# Design review of a nanobody against Cas2

A tryptophan in a target loop was the most distinctive residue of this site on Cas2, the CRISPR-associated endoribonuclease of Caldithrix abyssi DSM 13497. The starting binder, a 122-residue nanobody, covered that loop and the neighbouring strands.

Target sequence: MSHWLVLYDIRDAKRLRRVAKTIQNYGTRAQKSVFELEVEAEQISKLRKEIQKIIADEDYVVYFNLCEADWQKREKYGKGRYDEEPNEEYYIY

Starting nanobody: EVQLQASGGGLVQAGGSLRLSCAASGSGYSMYAAAWYRQSPGKERELVAKSYGGRTDYADSVKGRFTISNDAAKNTVDLQMNSLKPEDTAVYYCNALAVKVDDDGVSYATVWGQGTQVTVSS

In silico complex, binder last:
């Protein structure tokens, strides 16, 4: 069982509601568009597949495995807003 | 833009204590996870302690001596270091996962602070 943070930016109101409703089956809302999950590996894989069927290219969803030592190993889906590359290995100021 | 500022380092005798603090700058960011790492000359950076989702993990070498804690109101993550040993001498770095949610959307950053030197004399 792993602890995950899932955040998303969905540009359509109907897709937003569907994404939130889907994620609620796996975890608890921490704030608007941010959920905390405690799930097994197969559950996160299932969630990822369900969310991929809902989102459009202008959206994005990011999954952080907070149990990992390096959160640069996050998983991001969708081509929407983009803040950080996952393979950075040095200091950012 | 979010930046982390680490402070609290210094010179201390073995057996002493120091408290490191890591403060996030940047309006509207929440830290959902944070960690302290350290690096000694000639060695790879190593995880010392991390805090996420109400959980804490520690390197075996610091268990029982170091305590990580966060203060969401102050947007800080602290490392209380007790019973310090010369082997704890290193540059200490904080790292955080910061998330901002506003009317325009969701932003996140994985951010490192500048190092703060801790020197433990025998």
């Amino acid at each position: 069982m792993s602890h995950w943070l899932v955040l998303y930016d969905i540009r359509d109101a109907k897709r937003l509601r569907r994404v939130a409703k889907t994620i609620q089956n796996y975890g608890t809302r921490a704030q608007k568009s941010v959920f905390e999950l405690e799930v097994e590996a197969e559950q996160i894989s299932k969630l990822r597949k369900e969310i991929q069927k809902i989102i459009a290219d202008e959206d994005y969803v990011v999954y952080f495995n907070l149990c990992e030592a390096d959160w640069q190993k996050r998983e991001k889906y969708g081509k929407g807003r983009y803040d950080e590359e996952p393979n950075e290995e040095y200091y950012i100021y | 833009e979010v930046q982390l500022q680490a402070s609290g380092g210094g010179l201390v005798q073995a057996g002493g204590s120091l408290r490191l603090s890591c403060a996030a700058s940047g309006s509207g960011y929440s830290m959902y996870a944070a960690a302290w790492y350290r690096q000694s000359p000639g060695k790879e950076r190593e995880l010392v302690a991390k805090s996420y989702g109400g959980r804490t993990d520690y390197a075996d070498s610091v268990k029982g001596r170091f305590t990580i804690s966060n203060d969401a109101a102050k947007n800080t993550v602290d490392l209380q270091m007790n019973s310090l040993k010369p082997e704890d001498t290193a540059v200490y770095y904080c790292n955080a996962l910061a998330v901002k949610v506003d009317d325009d959307g969701v932003s996140y950053a994985t951010v490192w602070g500048q190092g703060t030197q801790v020197t433990v004399s025998s």

All structures and binding effects here were model predictions, and experiments might show something different. Residues are numbered sequentially along each chain, without an antibody numbering scheme. Each mutant carried one replacement in the binder and was compared with the best design so far.

## CDR3 and the tryptophan loop

Once Ala109→Pro was made in CDR3, the binder was predicted to bind far more loosely. Ala109 had no steady target contact, and the mutant could not be placed with confidence. Proline restricts the backbone and removes its amide hydrogen, so it may have distorted the stretch carrying the binder's contact residues Tyr108 and Thr110.

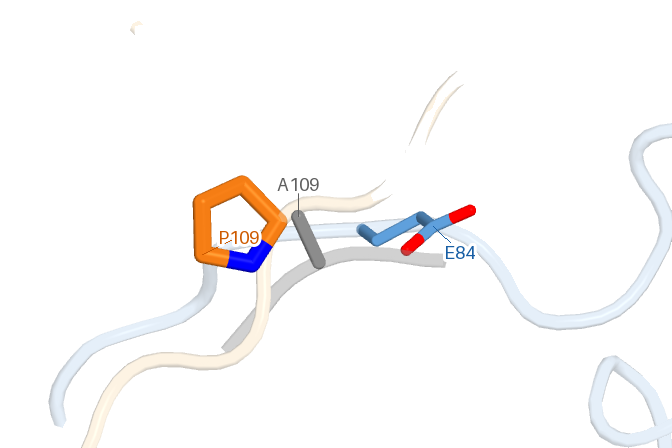
Ala109→Pro is overlaid on the earlier pose near target Glu84, with the old side chain gray, the new one orange and the target blue. Dashes in these pictures mark polar contacts in a single prediction; only those that persist from model to model count as bonds in the text.

With Asn95→Asp introduced in CDR3, predicted affinity fell sharply. Asn95 had formed a hydrogen bond with the target's loop tryptophan, Trp71, and no reliable pose emerged for the mutant. Aspartate has nearly the same shape as asparagine, which suggests that a negative charge was costly in this setting.

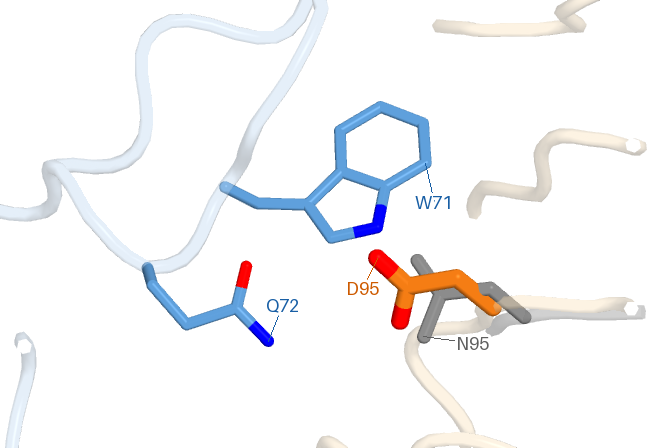
Asn95→Asp is overlaid on the earlier pose beside target Trp71 and Gln72.

With Thr110→Asp applied in CDR3, binding was expected to be greatly reduced. Thr110 had rested against target Trp71, whereas the mutant's placement was uncertain. Exchanging threonine's methyl-bearing side chain for a strongly hydrated carboxylate probably gave the indole ring a poorer partner.

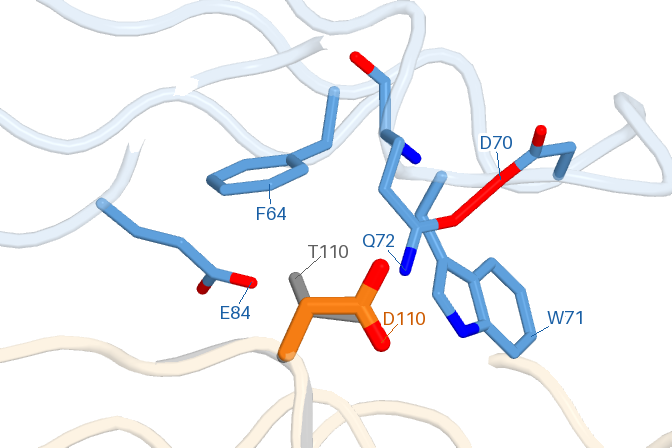
Thr110→Asp is shown on the earlier pose with target Phe64, Asp70, Trp71, Gln72 and Glu84.

The Leu97→Phe mutant's computed affinity was lower than that of the best design so far. In CDR3, Leu97 had packed against target Phe64, and the new ring also reached target Leu5, Leu66 and Trp71. Elsewhere, binder Tyr32 gained contact with target Glu36, while binder Tyr108 lost target Val62. The larger side chain may have shifted the surrounding fit enough to outweigh its added contacts.

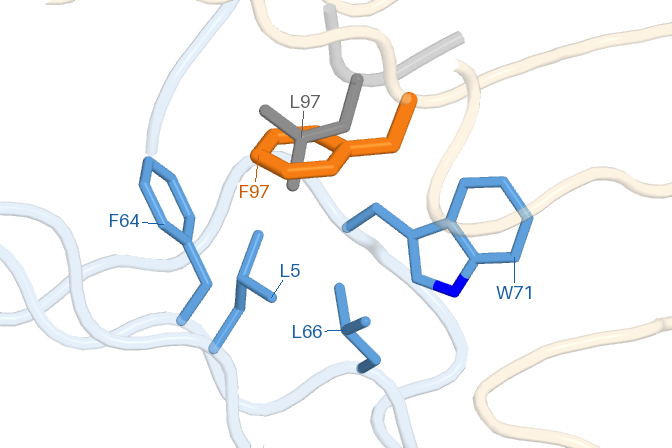
Leu97→Phe is shown among target Leu5, Phe64, Leu66 and Trp71.

Once Ala98→Leu was made in CDR3, the binder was predicted to bind more tightly. Neither side chain touched the target steadily, although binder Thr110 gained packing against target Gln72. The benefit was therefore probably indirect, perhaps arising from better support of the CDR3 conformation. Leu98 was carried forward as the first change to the starting design.

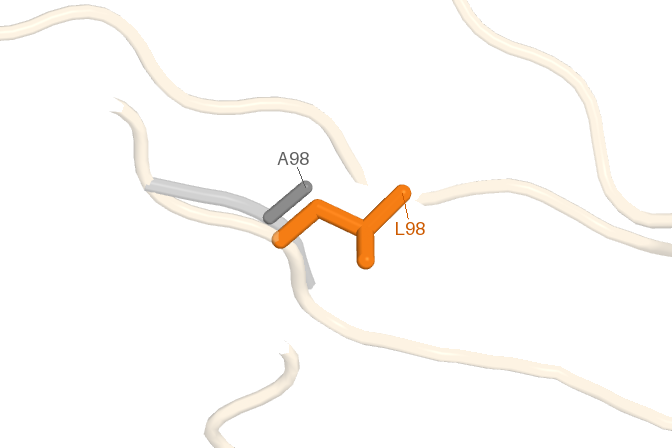
Ala98→Leu is shown with no target residue close enough to draw.

## The tryptophan's surroundings across the three CDRs

With Lys50→Leu introduced in CDR2, modelled affinity dropped steeply. Lys50 had hydrogen-bonded to the backbone of target Leu66, Cys67 and Glu68 while lying against Trp71. The mutant had no dependable pose. Leucine is shorter and its side chain cannot donate hydrogen bonds, so this hold on the target loop was probably lost.

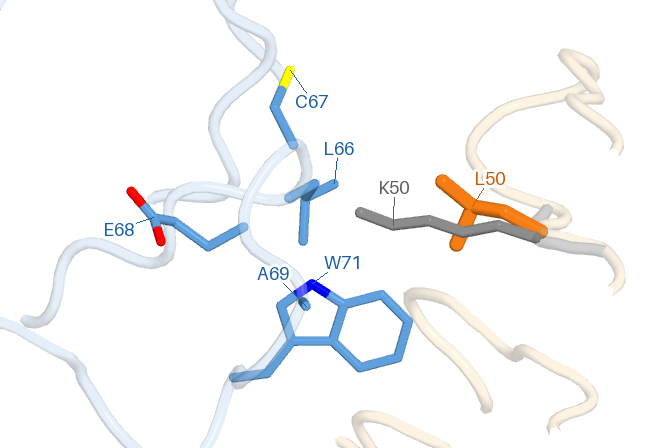
Lys50→Leu is overlaid on the earlier pose with target Leu66, Cys67, Glu68, Ala69 and Trp71.

With Ala34→Tyr applied in CDR1, predicted binding was much reduced. Ala34 had only grazed target Trp71, and the mutant could not be positioned reliably. Such light contact need not mean spare room: the tyrosine ring may have crowded the tryptophan or the binder's own residues.

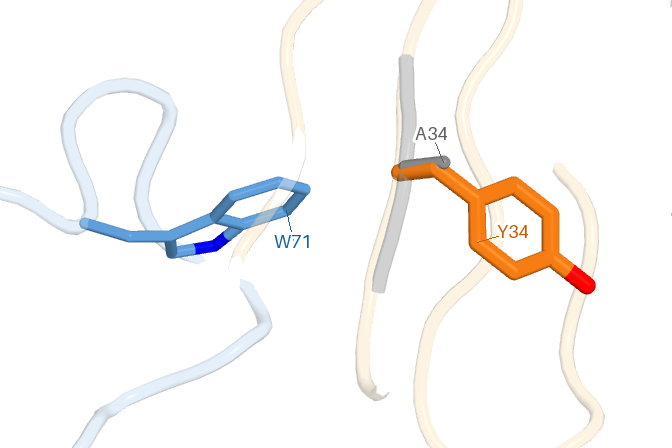
Ala34→Tyr is shown on the earlier pose beside target Trp71.

The Leu97→Tyr mutant's predicted affinity was far below that of the best design so far. Leucine's contact with target Phe64 gave way to an uncertain binding arrangement. Tyrosine presumably shared phenylalanine's problem of bulk and added a hydroxyl that would be hard to satisfy among nonpolar neighbours.

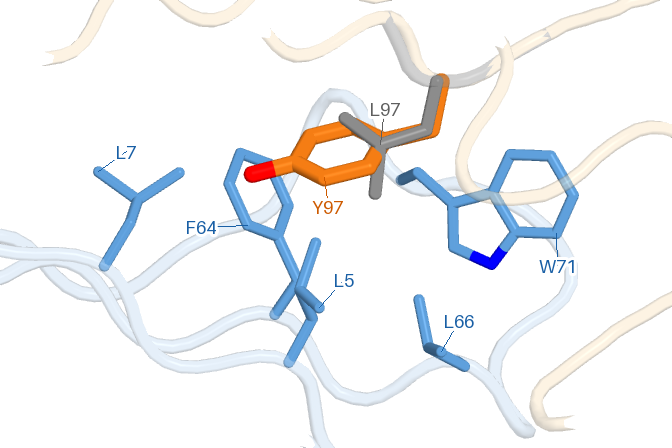
Leu97→Tyr is overlaid on the earlier pose among target Leu5, Leu7, Phe64, Leu66 and Trp71.

Once Ala33→Gly was made in CDR1, the binder was expected to hold the target far more loosely. The alanine methyl group had packed against target Trp71, and no convincing pose was found without it. Both the missing contact and glycine's greater backbone freedom could have contributed.

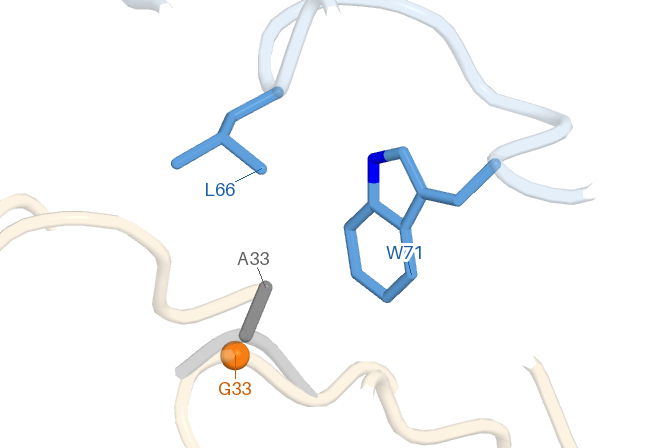
Ala33→Gly is shown on the earlier pose with target Leu66 and Trp71.

## The strand face and its margins

With Ser30→Leu introduced in CDR1, computed affinity held about steady. Serine and leucine each just brushed target Gln31, so the added nonpolar surface apparently found little to pack against. The replacement was not carried forward.

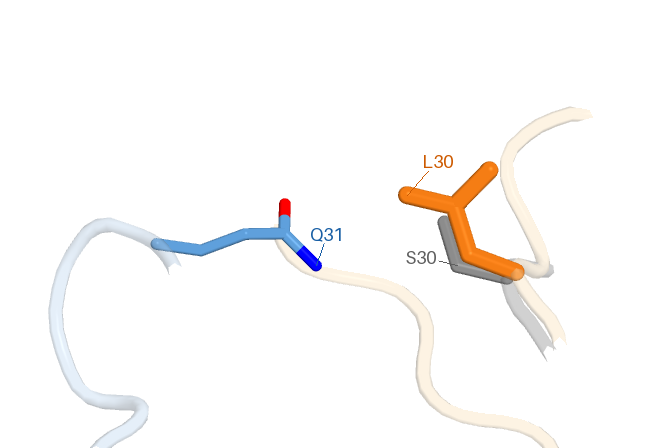
Ser30→Leu is shown beside target Gln31.

With Leu97→Arg applied, modelled binding was severely reduced. Leucine had sat against target Phe64, but the arginine mutant could not be placed with any certainty. A long, charged side chain probably suited this hydrophobic patch poorly. Together with the aromatic replacements, it pointed to a preference for a nonpolar residue of moderate size.

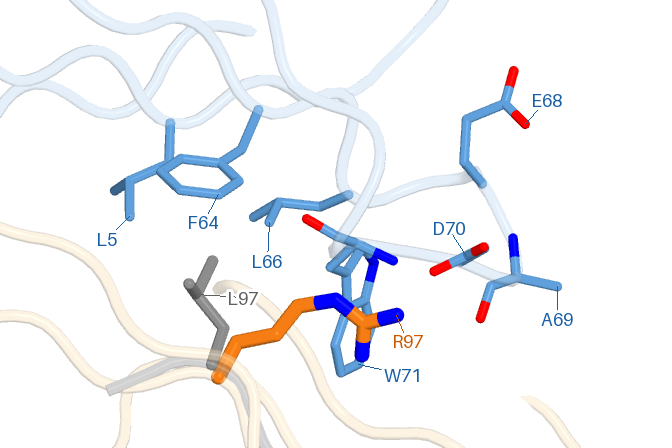
Leu97→Arg is overlaid on the earlier pose with target Leu5, Phe64, Leu66, Glu68, Ala69, Asp70 and Trp71.

The Ala109→Gly mutant's expected affinity was much lower than that of the best design so far. In that design, which carried Leu98, Ala109 packed against target Tyr90; the mutant yielded no trustworthy pose. Losing the methyl group may have mattered, but proline had also fared badly when this position had no steady contact. A need for alanine's backbone preferences would fit both results.

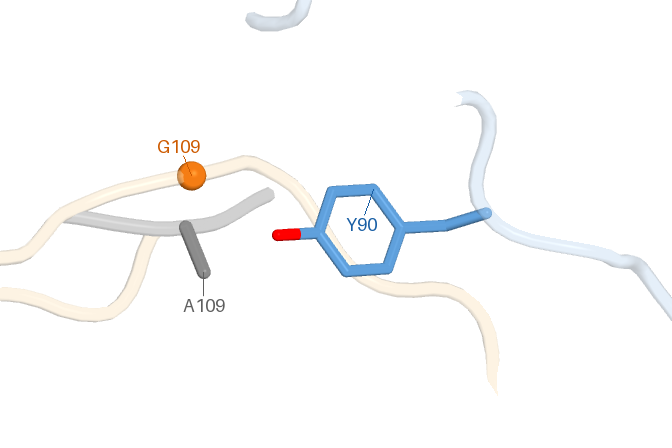
Ala109→Gly is shown on the earlier pose beside target Tyr90.

Once Tyr52→Asn was made in CDR2, the binder was predicted to bind far more weakly. The tyrosine had covered target His3, Leu66 and Cys67, and the mutant's position was unresolved. A short, polar asparagine was unlikely to replace that broad packing surface.

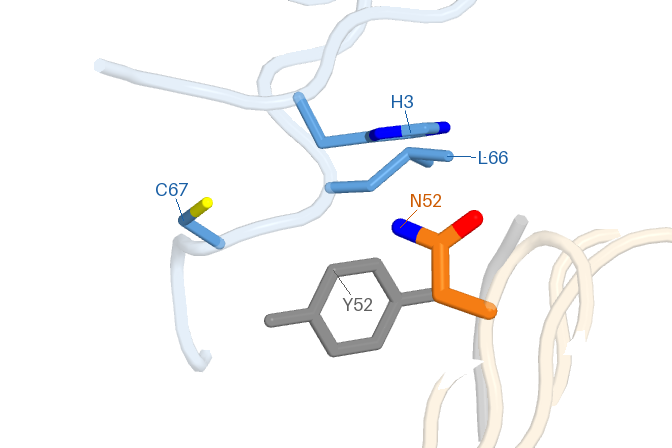
Tyr52→Asn is overlaid on the earlier pose with target His3, Leu66 and Cys67.

With Thr110→Asp introduced again, now alongside Leu98, predicted affinity fell a long way. Threonine here touched both Trp71 and Gln72 of the target, and the mutant again lacked a reliable pose. The agreement between the two backgrounds strengthened the inference that a carboxylate fitted poorly beside the tryptophan.

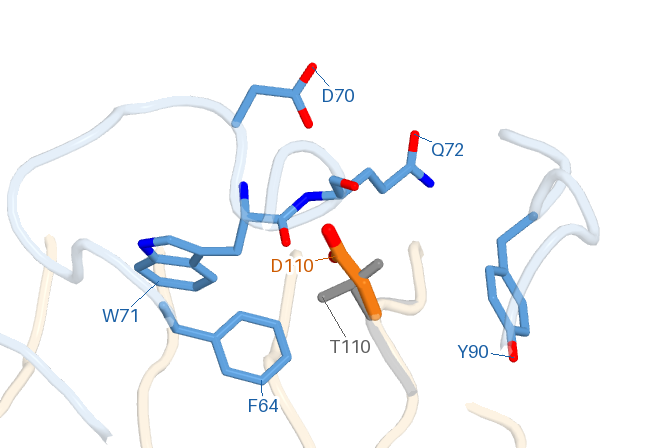
Thr110→Asp is shown on the earlier pose with target Phe64, Asp70, Trp71, Gln72 and Tyr90.

## The CDR1 rim

With Ser30→Arg applied, predicted binding was enhanced. Serine had lightly touched target Gln31, and arginine skimmed both Ala30 and Gln31. Binder Tyr108 meanwhile stopped packing against target Arg74, though a hydrogen bond still linked them. These contacts did not explain the gain. Since leucine had made little difference, arginine's charge or reach may have helped. Arg30 was carried forward.

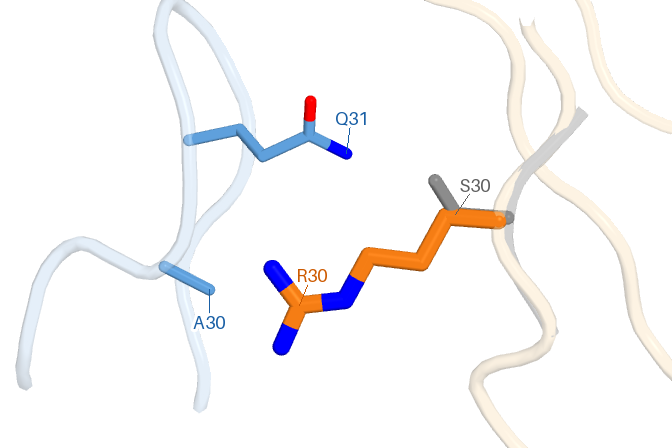
Ser30→Arg is shown beside target Ala30 and Gln31.

The Tyr29→Phe mutant's modelled affinity was lower than that of the best design so far. Neither ring made steady contact with the target, leaving no direct explanation. The hydroxyl may have helped organise CDR1, and Tyr29 was retained.

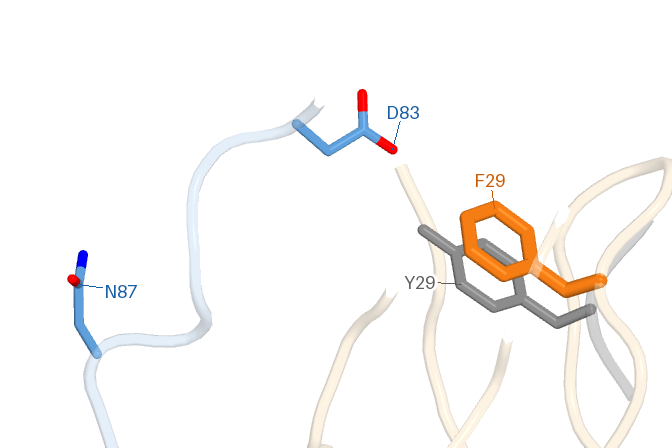
Tyr29→Phe is shown with target Asp83 and Asn87.

## The whole interface

The best design overall combined Ala98→Leu and Ser30→Arg. It was predicted to bind far better than the starting nanobody, with moderate confidence in the modelled interface.

Final nanobody: EVQLQASGGGLVQAGGSLRLSCAASGSGYRMYAAAWYRQSPGKERELVAKSYGGRTDYADSVKGRFTISNDAAKNTVDLQMNSLKPEDTAVYYCNALLVKVDDDGVSYATVWGQGTQVTVSS

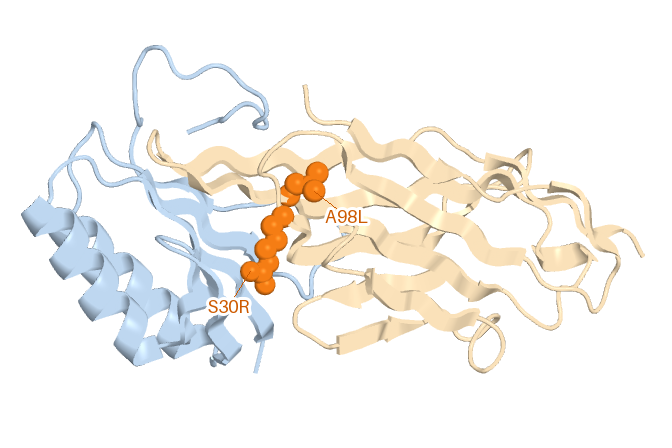
The final complex is shown with the target pale blue, the binder pale orange and the side chains that differ from the start as orange spheres.

The predictions favored a close fit around target Trp71, supplied by the binder's small Ala33, aliphatic Leu97, uncharged Thr110 and long Lys50, whose amine also bonded to the target loop's backbone. Beside them, binder Tyr52 provided a broad aromatic surface. Binder Tyr32, Val99, Val101, Val106 and Tyr108 covered the target's strands with aromatic and aliphatic side chains, although none of them was tested by replacement.

The predictions disfavored aspartate at binder positions 95 and 110, aromatic or positively charged side chains at 97, and a bulky ring at 34. They also went against glycine at 33, glycine or proline at 109, and loss of the Lys50 amine, the Tyr52 ring or the Tyr29 hydroxyl. They favored keeping the central contacts intact while placing leucine at 98 and arginine at 30, two positions with little or no direct contact with the target.